# Designing a nanobody against ribosomal protein mL53

The target was large ribosomal subunit protein mL53 from Lipomycetaceae.

Target sequence: MMTKYFTSAIVRFDPLSQRKTARIFLARIPPTTRNLIKIRTEFLGKSSTDKPLISVTFRDGKTIDIDPSKESIGDVIERLDRHSRALHLQEQMNS

Starting nanobody: EVQLLESGGGEVQPGGSLRLSCAASGFTFRRITDSWYRQAPGKQREWVSVIHYLGLESYAESVKGRFTISRDNAKNTLYLQMSSLRAEDTAVYYCVRRDVERFSSSGPGRIYWGQGTLVTVKP

In silico complex, binder last:
Amino acid sequence: MMTKYFTSAIVRFDPLSQRKTARIFLARIPPTTRNLIKIRTEFLGKSSTDKPLISVTFRDGKTIDIDPSKESIGDVIERLDRHSRALHLQEQMNS
Amino acid sequence: EVQLLESGGGEVQPGGSLRLSCAASGFTFRRITDSWYRQAPGKQREWVSVIHYLGLESYAESVKGRFTISRDNAKNTLYLQMSSLRAEDTAVYYCVRRDVERFSSSGPGRIYWGQGTLVTVKP
């Protein structure tokens, strides 16, 4: 998972859910970038009607919202990496 | 009626300060993410800053340390405090509101743009 271009992430999930996509996403953030990314987690309670959420904002201001109950970690990473690759290409062209 | 209205733009000398406001009305969303974008004449629109529904703030590198985004939820108003203004900050500034609860929906109904307010930094 290419996290260089992340500026912030919000991760909202039920810690008792069998689908582990949100927990794996958090675990995949490398220690080298974790201090550079503003991350906040929010746990869903039993009575909550809110959806789970992964919301990532990139250095260009683009925000991608993902429902981790409906997507695998592989699909989540691919969606995020697609934009990271675009920003990486743009950075190479400008330098 | 959903409406975003920017104000506070104007002319300022280099090194000066301005505070932009964006009054929001007609919104019933509980979780919102607000941003500022700007567009200089003849250039593409660029992101300036974001404030997430949990209060996290991020800034474009070109404005970091000079601009501060804030939001007053009681007044339903977004602010951009700009300081140490430079000629390159001259642009039309737009506030943008995003409903975090309605992602993957089609089209502009989820993302709302204001009309813009002009900031001119005179040489």
């Amino acid at each position: 998972m290419m996290t260089k271009y992340f500026t912030s992430a919000i991760v909202r999930f039920d810690p008792l859910s069998q689908r582990k996509t949100a927990r794996i996403f958090l675990a995949r953030i490398p220690p080298t970038t974790r201090n550079l990314i503003k991350i906040r987690t929010e746990f869903l309670g039993k009575s909550s009607t809110d959806k789970p959420l992964i919301s990532v904002t990139f250095r260009d201001g683009k925000t991608i919202d993902i429902d981790p109950s409906k997507e695998s970690i592989g699909d989540v990473i691919e969606r995020l990496d697609r934009h990271s690759r675009a920003l990486h290409l743009q950075e190479q062209m400008n330098s | 009626e959903v409406q975003l209205l920017e104000s506070g733009g104007g002319e300022v000398q280099p090194g000066g300060s301005l505070r932009l406001s964006c009054a929001a009305s007609g919104f019933t969303f509980r979780r919102i993410t607000d941003s500022w974008y700007r567009q200089a004449p003849g250039k593409q629109r660029e992101w300036v800053s974001v404030i997430h529904y949990l209060g996290l703030e991020s800034y474009a590198e070109s404005v970091k340390g000079r601009f501060t985004i804030s939001r007053d939820n009681a007044k339903n108003t977004l602010y951009l405090q700009m300081s140490s203004l430079r000629a390159e900050d001259t642009a039309v500034y737009y506030c943008v509101r995003r409903d975090v609860e309605r992602f993957s929906s089609s089209g502009p109904g989820r993302i709302y743009w204001g009309q813009g307010t002009l900031v001119t930094v005179k040489p």

All structures and effects on binding described here were computed predictions, not laboratory measurements.

## CDR3 and its neighbours

The first round put valine in place of Ser58 in the nanobody's CDR2 and proline in place of Phe103 in CDR3 (numbering is sequential along each chain). Ser58 had hydrogen-bonded to target Thr7, while Phe103 lay against target Leu53, Asp65, Ile66 and Asp67. The variant was predicted to bind more weakly than the starting design, which remained the incumbent. It could not be placed reliably on the target. Proline both removes the aromatic ring and restricts the backbone, though the missing serine hydroxyl may also have mattered.

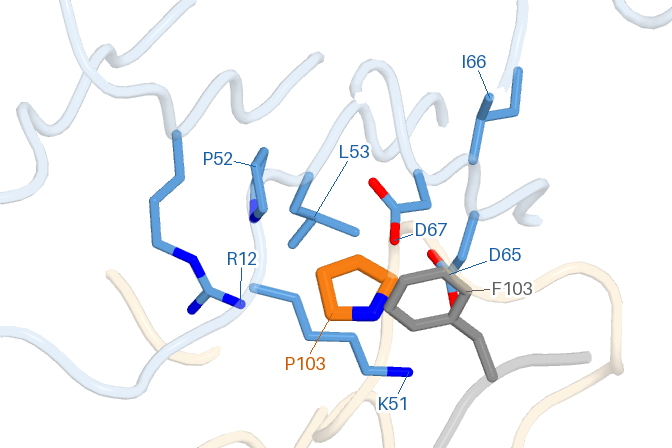
Proline (orange) in place of Phe103 (gray), overlaid on the earlier pose, with target residues including Leu53, Asp65 and Ile66 in blue. These views use one predicted model apiece and draw its polar contacts as dashes; the text counts only contacts that most of the models share.

Round two combined histidine in place of Phe103 with aspartate in place of Leu56, a CDR2 residue resting on target Ser8, Lys38, Ile39 and Arg40. The calculation disfavored the pair and found no dependable binding mode. Aspartate might seem suited to those basic neighbours, but lysine and arginine also have long aliphatic stems, which leucine probably covered better.

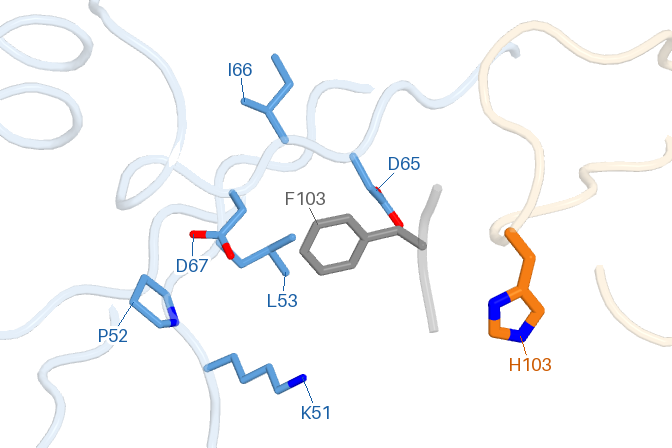
Histidine in place of Phe103, near target Leu53, Asp65, Ile66 and Asp67.

Next came glutamine in place of Phe103 and tryptophan in place of Glu101, which had formed a salt bridge with target Arg12 while sitting near the like-charged target Asp50. This design underperformed in silico, and its position was uncertain. Loss of the phenyl ring was a common thread so far, but it had never been tested alone.

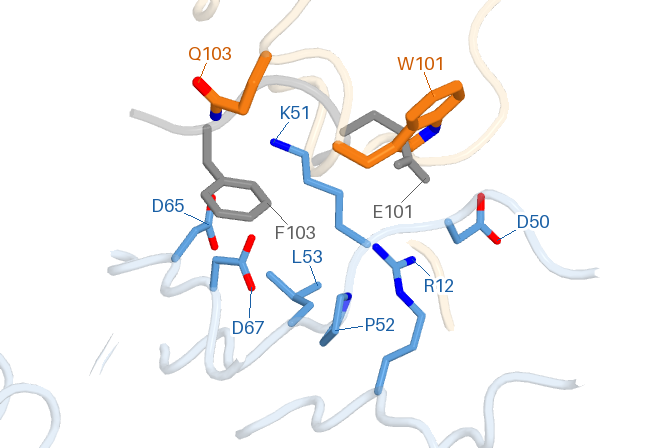
Glutamine in place of Phe103 and tryptophan in place of Glu101, overlaid on the earlier pose beside target Arg12, Asp50 and Leu53.

## The target face around Ile10 and Arg12

Round four made a single replacement, alanine in place of Tyr53. This CDR2 tyrosine had leaned on target Ile10 and hydrogen-bonded to target Glu42. Weaker binding was predicted, with no well-defined complex. A methyl group could hardly supply either interaction, which was the likely cost.

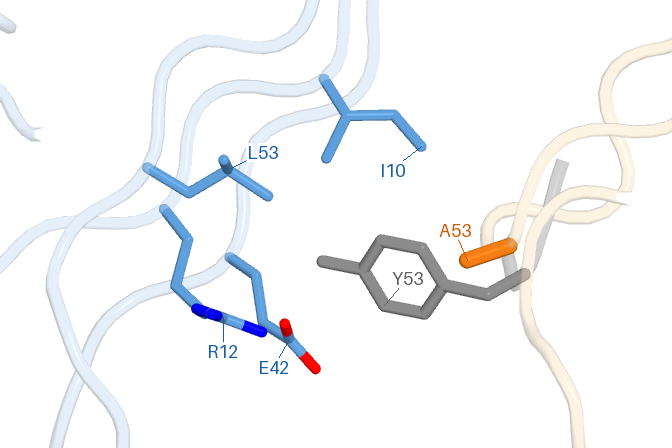
Alanine in place of Tyr53, overlaid on the earlier pose near target Ile10 and Glu42.

In round five, glutamate in place of Arg31 accompanied threonine in place of Glu57. Arg31, in CDR1, had paired with target Asp50 while pressing against the positive target Arg12; Glu57 had a backbone hydrogen bond with target Lys38. The result was inferior by the score and gave no trustworthy contacts. Reversing the charge may simply have exchanged repulsion from the target's Arg12 for repulsion from its Asp50, although the two replacements were not separated.

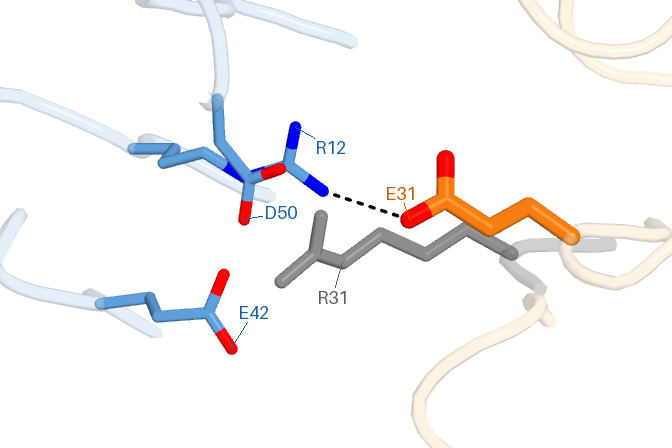
Glutamate in place of Arg31, with target Arg12, Glu42 and Asp50.

Round six introduced tyrosine in place of both Leu54 and Glu101, the partner of target Arg12. Leu54 had nestled among target Ile10, Arg40 and Glu42, with a backbone hydrogen bond to that Arg40. The variant underperformed in silico and found no settled orientation. One possibility was that an aromatic ring was too bulky for the leucine's site.

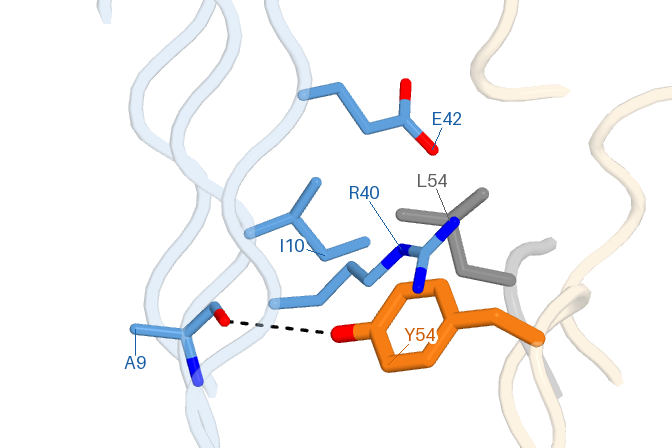
Tyrosine in place of Leu54, beside target Ile10, Arg40 and Glu42.

Glycine in place of Glu101 was then tried alone, removing the side chain near target Arg12 and Asp50. Predicted binding was essentially unchanged, and the incumbent stayed. Gly101 only grazed target Arg12. The salt bridge thus seemed to be worth little in this pose, perhaps because repulsion from target Asp50 offset it.

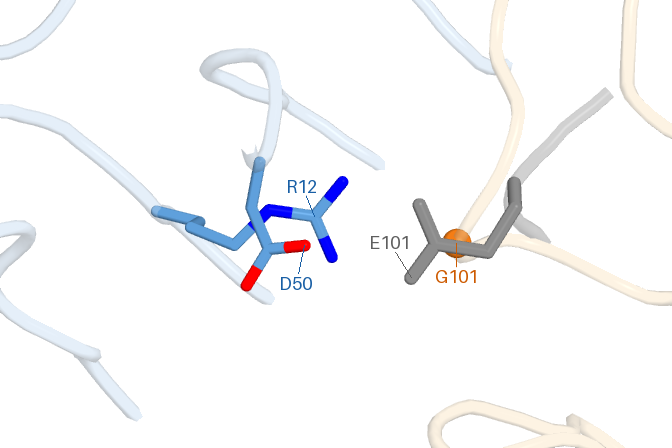
Glycine in place of Glu101, with target Arg12 and Asp50.

Round eight put phenylalanine in place of Leu54, over target Ile10 and Arg40, and isoleucine in place of Val100, which had just brushed target Leu53. The calculation disfavored this combination and left its docking unresolved. That again fitted a size limit at binder position 54, without excluding an effect of the isoleucine.

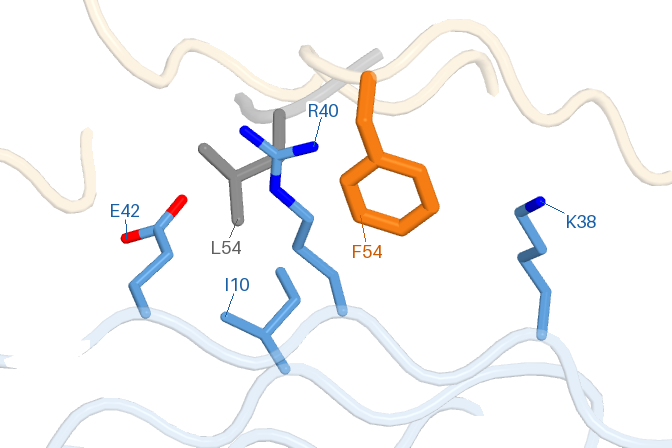
Phenylalanine in place of Leu54, among target Ile10, Lys38, Arg40 and Glu42.

## The target strand around Thr63 and Asp65

Round nine installed glutamate in place of both His52 and Arg98. His52 had hydrogen-bonded to target Ser8 and touched target Ile10; Arg98 had lain along target Thr63 and formed a salt bridge with target Asp65. The design was predicted to bind more weakly, and no convincing complex emerged. Turning a salt bridge into a meeting of two acids was a plausible cause, as was losing the histidine's contacts.

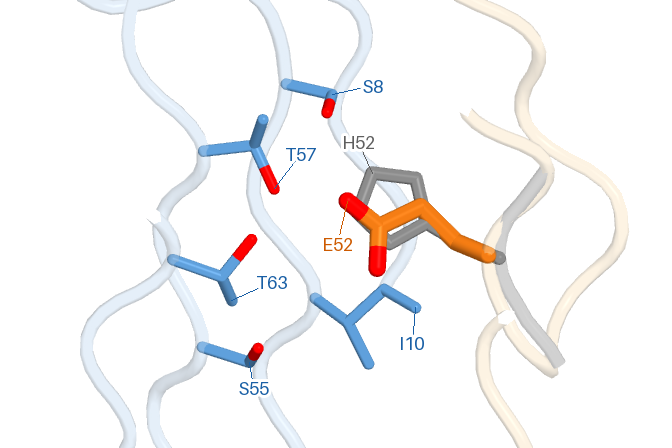
Glutamate in place of His52, overlaid on the earlier pose near target Ser8, Ile10 and Ser55.

Round ten tested asparagine in place of Thr33, a CDR1 residue with no consistent target contact. It outperformed the starting design in silico and became the incumbent. Asn33 hydrogen-bonded to target Thr63, and the whole nanobody shifted. Its Arg31 escaped target Arg12 and exchanged target Asp50 for Asp65 as a salt-bridge partner. In the framework, Tyr37 gained a hydrogen bond to the backbone of target Asp60 and Gln44 gained one to target Asn94, while Trp47 lost its packing against that Asp60. The longer amide side chain probably helped select this new arrangement, so the benefit may have extended well beyond its own bond.

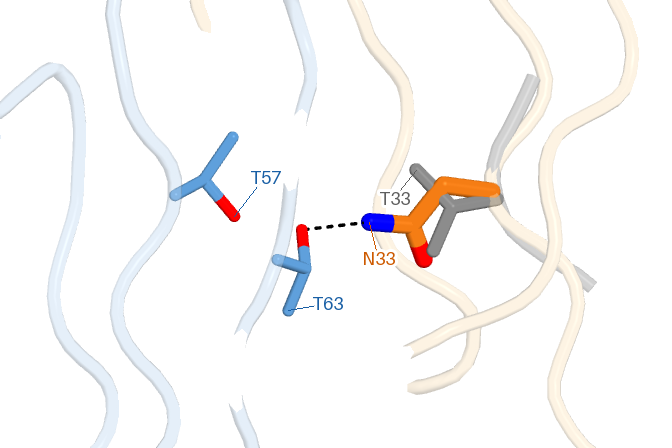
Asparagine in place of Thr33 near target Thr57 and Thr63, with the old binder overlaid on the new pose.

On this background, round eleven put leucine in place of Phe103. In the shifted pose, the phenylalanine had met target Ile66, Glu71, Asp75 and Arg79, and its main chain had hydrogen-bonded to that of target Asp65. The replacement was inferior by the score. The nanobody moved again, leaving Leu103 against target Leu53 and Asp65. Binder Asn33 and Tyr37 lost their new hydrogen bonds, and binder Arg31 left target Asp65 for Glu42, back beside target Arg12. In this version of the loop, the ring apparently helped hold the pose.

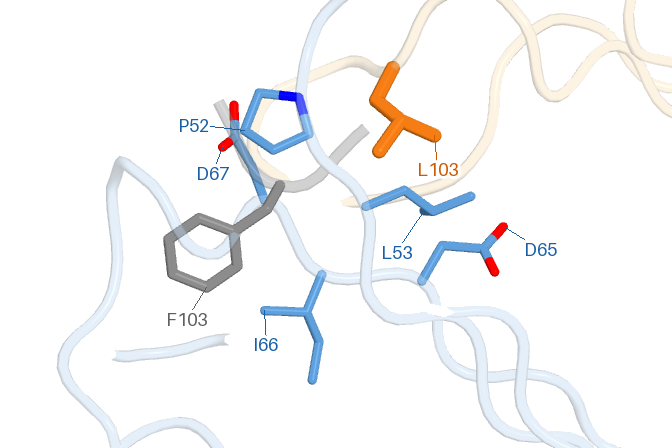
Leucine in place of Phe103 near target Leu53, Asp65 and Ile66, with the old binder overlaid on the new pose.

Round twelve repeated leucine in place of Phe103 and added threonine in place of Ile111, a CDR3 residue without a stable partner on the target. Predicted binding was far weaker than the incumbent's, with no reliable placement. Target contacts did not explain the larger drop; Ile111 may have supported the loop from within.

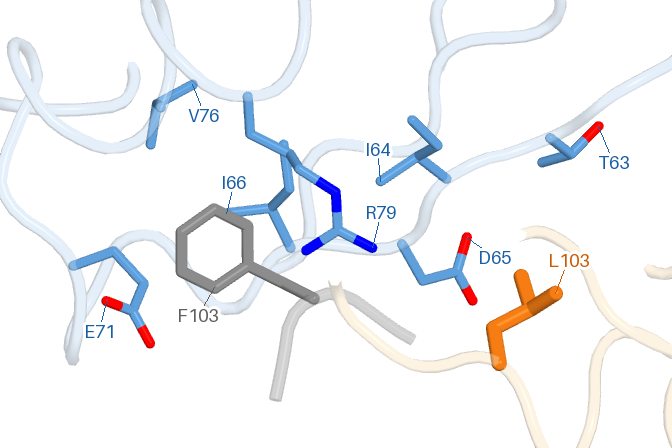
Leucine in place of Phe103, overlaid on the earlier pose beside target Ile66, Glu71 and Arg79.

Glutamine in place of Arg98 and tyrosine in place of Glu101 followed. Arg98 had touched target Gly61 and Lys62 and hydrogen-bonded to the backbone of target Asp60. Since the shift, Glu101 had formed salt bridges with target Lys62 and Arg79, and main-chain hydrogen bonds with target Thr63 and Asp65. The pair was disfavored by the calculation. Gln98 retained only its contact with target Lys62, Tyr101 had no persistent partner, and binder Val100 came away from target Asp65. The glutamate, dispensable in the starting pose, had probably become useful between these basic residues, though the arginine's loss could have contributed.

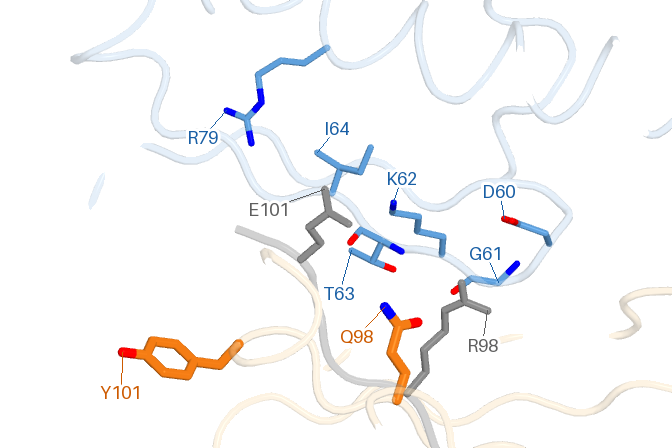
Glutamine in place of Arg98 and tyrosine in place of Glu101, with target Asp60, Lys62, Thr63 and Arg79.

Round fourteen put phenylalanine in place of Tyr53, which by then both touched and hydrogen-bonded to target Asp65. The variant underperformed by a wide margin in silico, and its binding geometry was undetermined. Since only a hydroxyl had been removed, its bond to the target carboxylate was probably an important anchor.

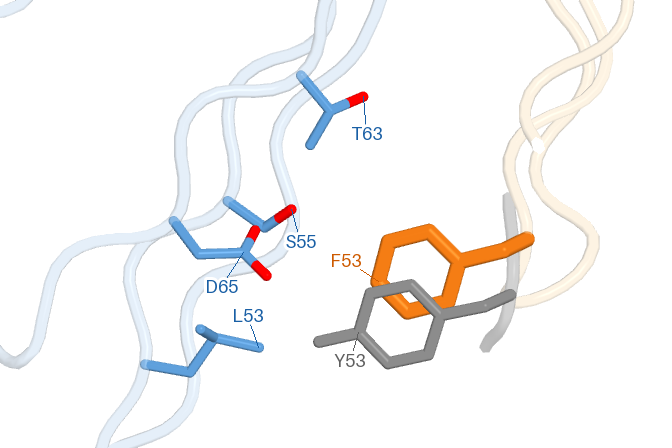
Phenylalanine in place of Tyr53, near target Leu53, Ser55, Thr63 and Asp65.

Round fifteen paired tryptophan in place of Leu54 with valine in place of Glu101. The leucine had covered target Ile10 and kept its backbone bond with target Arg40, while the glutamate had bridged target Lys62 and Arg79. The calculation strongly disfavored the design and offered no credible pose. Crowding by the indole, loss of the salt bridges, or both could have been responsible.

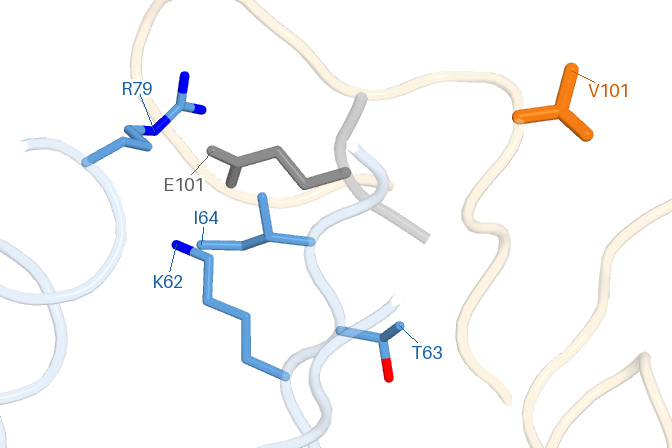
Valine in place of Glu101, overlaid on the earlier pose with target Lys62, Thr63, Ile64 and Arg79.

## The CDR3 loop beside target Ile66 and Arg79

Round sixteen brought isoleucine in place of Arg102 and glycine in place of Ser104. The arginine had made only glancing contact with target Asp65 and Arg79, and the serine had no lasting contact. This design was predicted to bind far more tightly and became the incumbent. Ile102 merely skimmed target Asp65, and Gly104 remained unengaged. Nearby, binder Arg98 gained a salt bridge to target Asp60, and binder Glu101 moved its packing from target Lys62 to Ile64. These modest changes did not fully explain so large a gain. Removing a positive charge near target Arg79 may have helped, or glycine may have eased the loop's turn; neither replacement was tested alone.

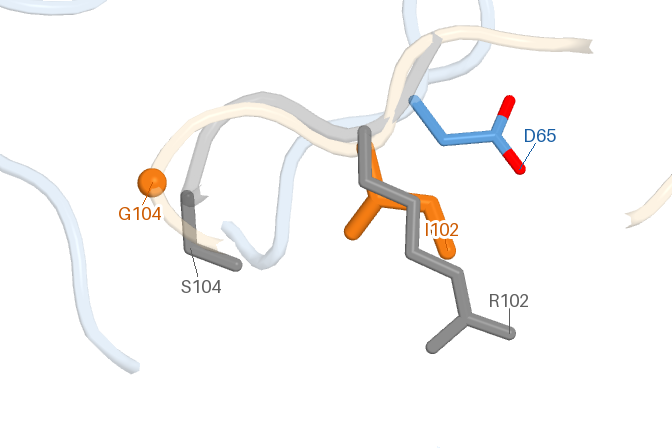
Isoleucine in place of Arg102 and glycine in place of Ser104, with target Asp65.

Round seventeen tried threonine in place of Glu57, whose backbone bonded to target Lys38, together with leucine in place of Phe103, still seated against target Ile66, Glu71, Asp75 and Arg79. The pair was superior by the score and was kept. Thr57 preserved the backbone bond. Leu103 held the main-chain bond to target Asp65 and the packing against target Ile66, Glu71 and Arg79, giving up only Asp75. Both replacements had appeared in disfavored designs, so context evidently mattered. Perhaps the remodelled loop no longer needed the ring to hold its pose, or perhaps threonine supplied the gain.

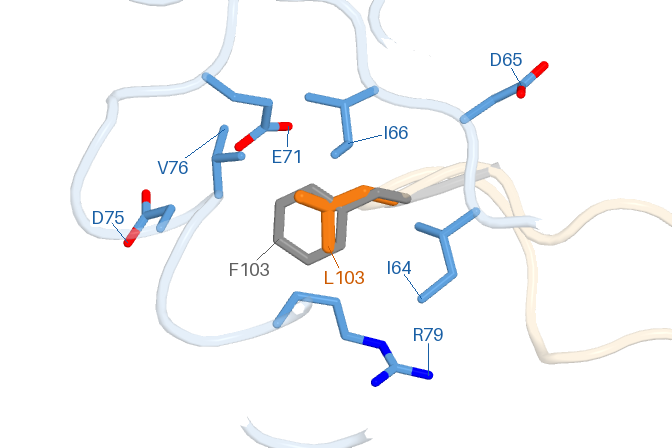
Leucine in place of Phe103, among target Asp65, Ile66, Glu71, Asp75 and Arg79.

## The whole interface

That design was the best of the run, carrying Asn33, Thr57, Ile102, Leu103 and Gly104. It was predicted to bind far more tightly than the starting nanobody, through a confidently modelled interface.

Final nanobody: EVQLLESGGGEVQPGGSLRLSCAASGFTFRRINDSWYRQAPGKQREWVSVIHYLGLTSYAESVKGRFTISRDNAKNTLYLQMSSLRAEDTAVYYCVRRDVEILGSSGPGRIYWGQGTLVTVKP

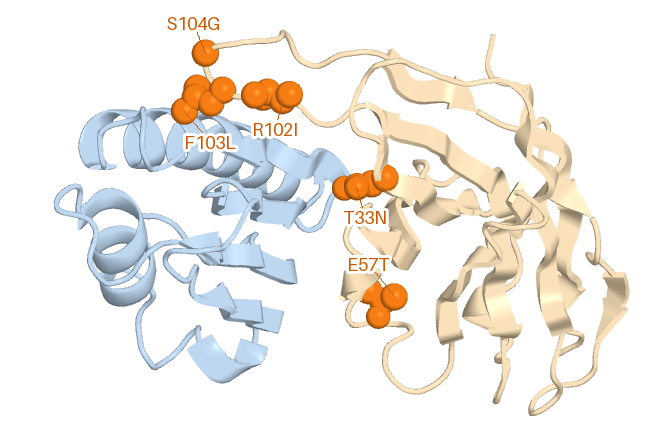
The final complex, with the target pale blue, the nanobody pale orange and the side chains that differ from the start as orange spheres.

The predictions favored a binder that ran CDR3 along the target's Gly61 to Ile66 strand, pairing the main chain of binder positions 101 and 103 with it. In that pose, glutamate at 101 suited target Lys62 and Arg79, and a hydrophobic side chain at 103 covered target Ile66. Phenylalanine served there, whereas leucine was favored only alongside Thr57, Ile102 and Gly104. Binder Arg98 and Val100 added packing along the strand.

Around this core, the clearest single-replacement evidence favored asparagine at binder position 33 for target Thr63 and tyrosine, with its hydroxyl, at 53 for target Asp65, which also paired with binder Arg31. The nanobody's His52, Leu54 and Leu56 covered target Ile10, position 57 bonded through backbone, and framework Tyr37, Gln44 and Trp47 extended the interface.

The calculations argued against removing the binder's Tyr53 hydroxyl. Less certainly, because these replacements came in pairs, they also argued against aromatic bulk at 54, acids at 31, 52, 56 or 98, proline or polar residues at 103, threonine at 111, and giving up Glu101 once it had found its basic partners.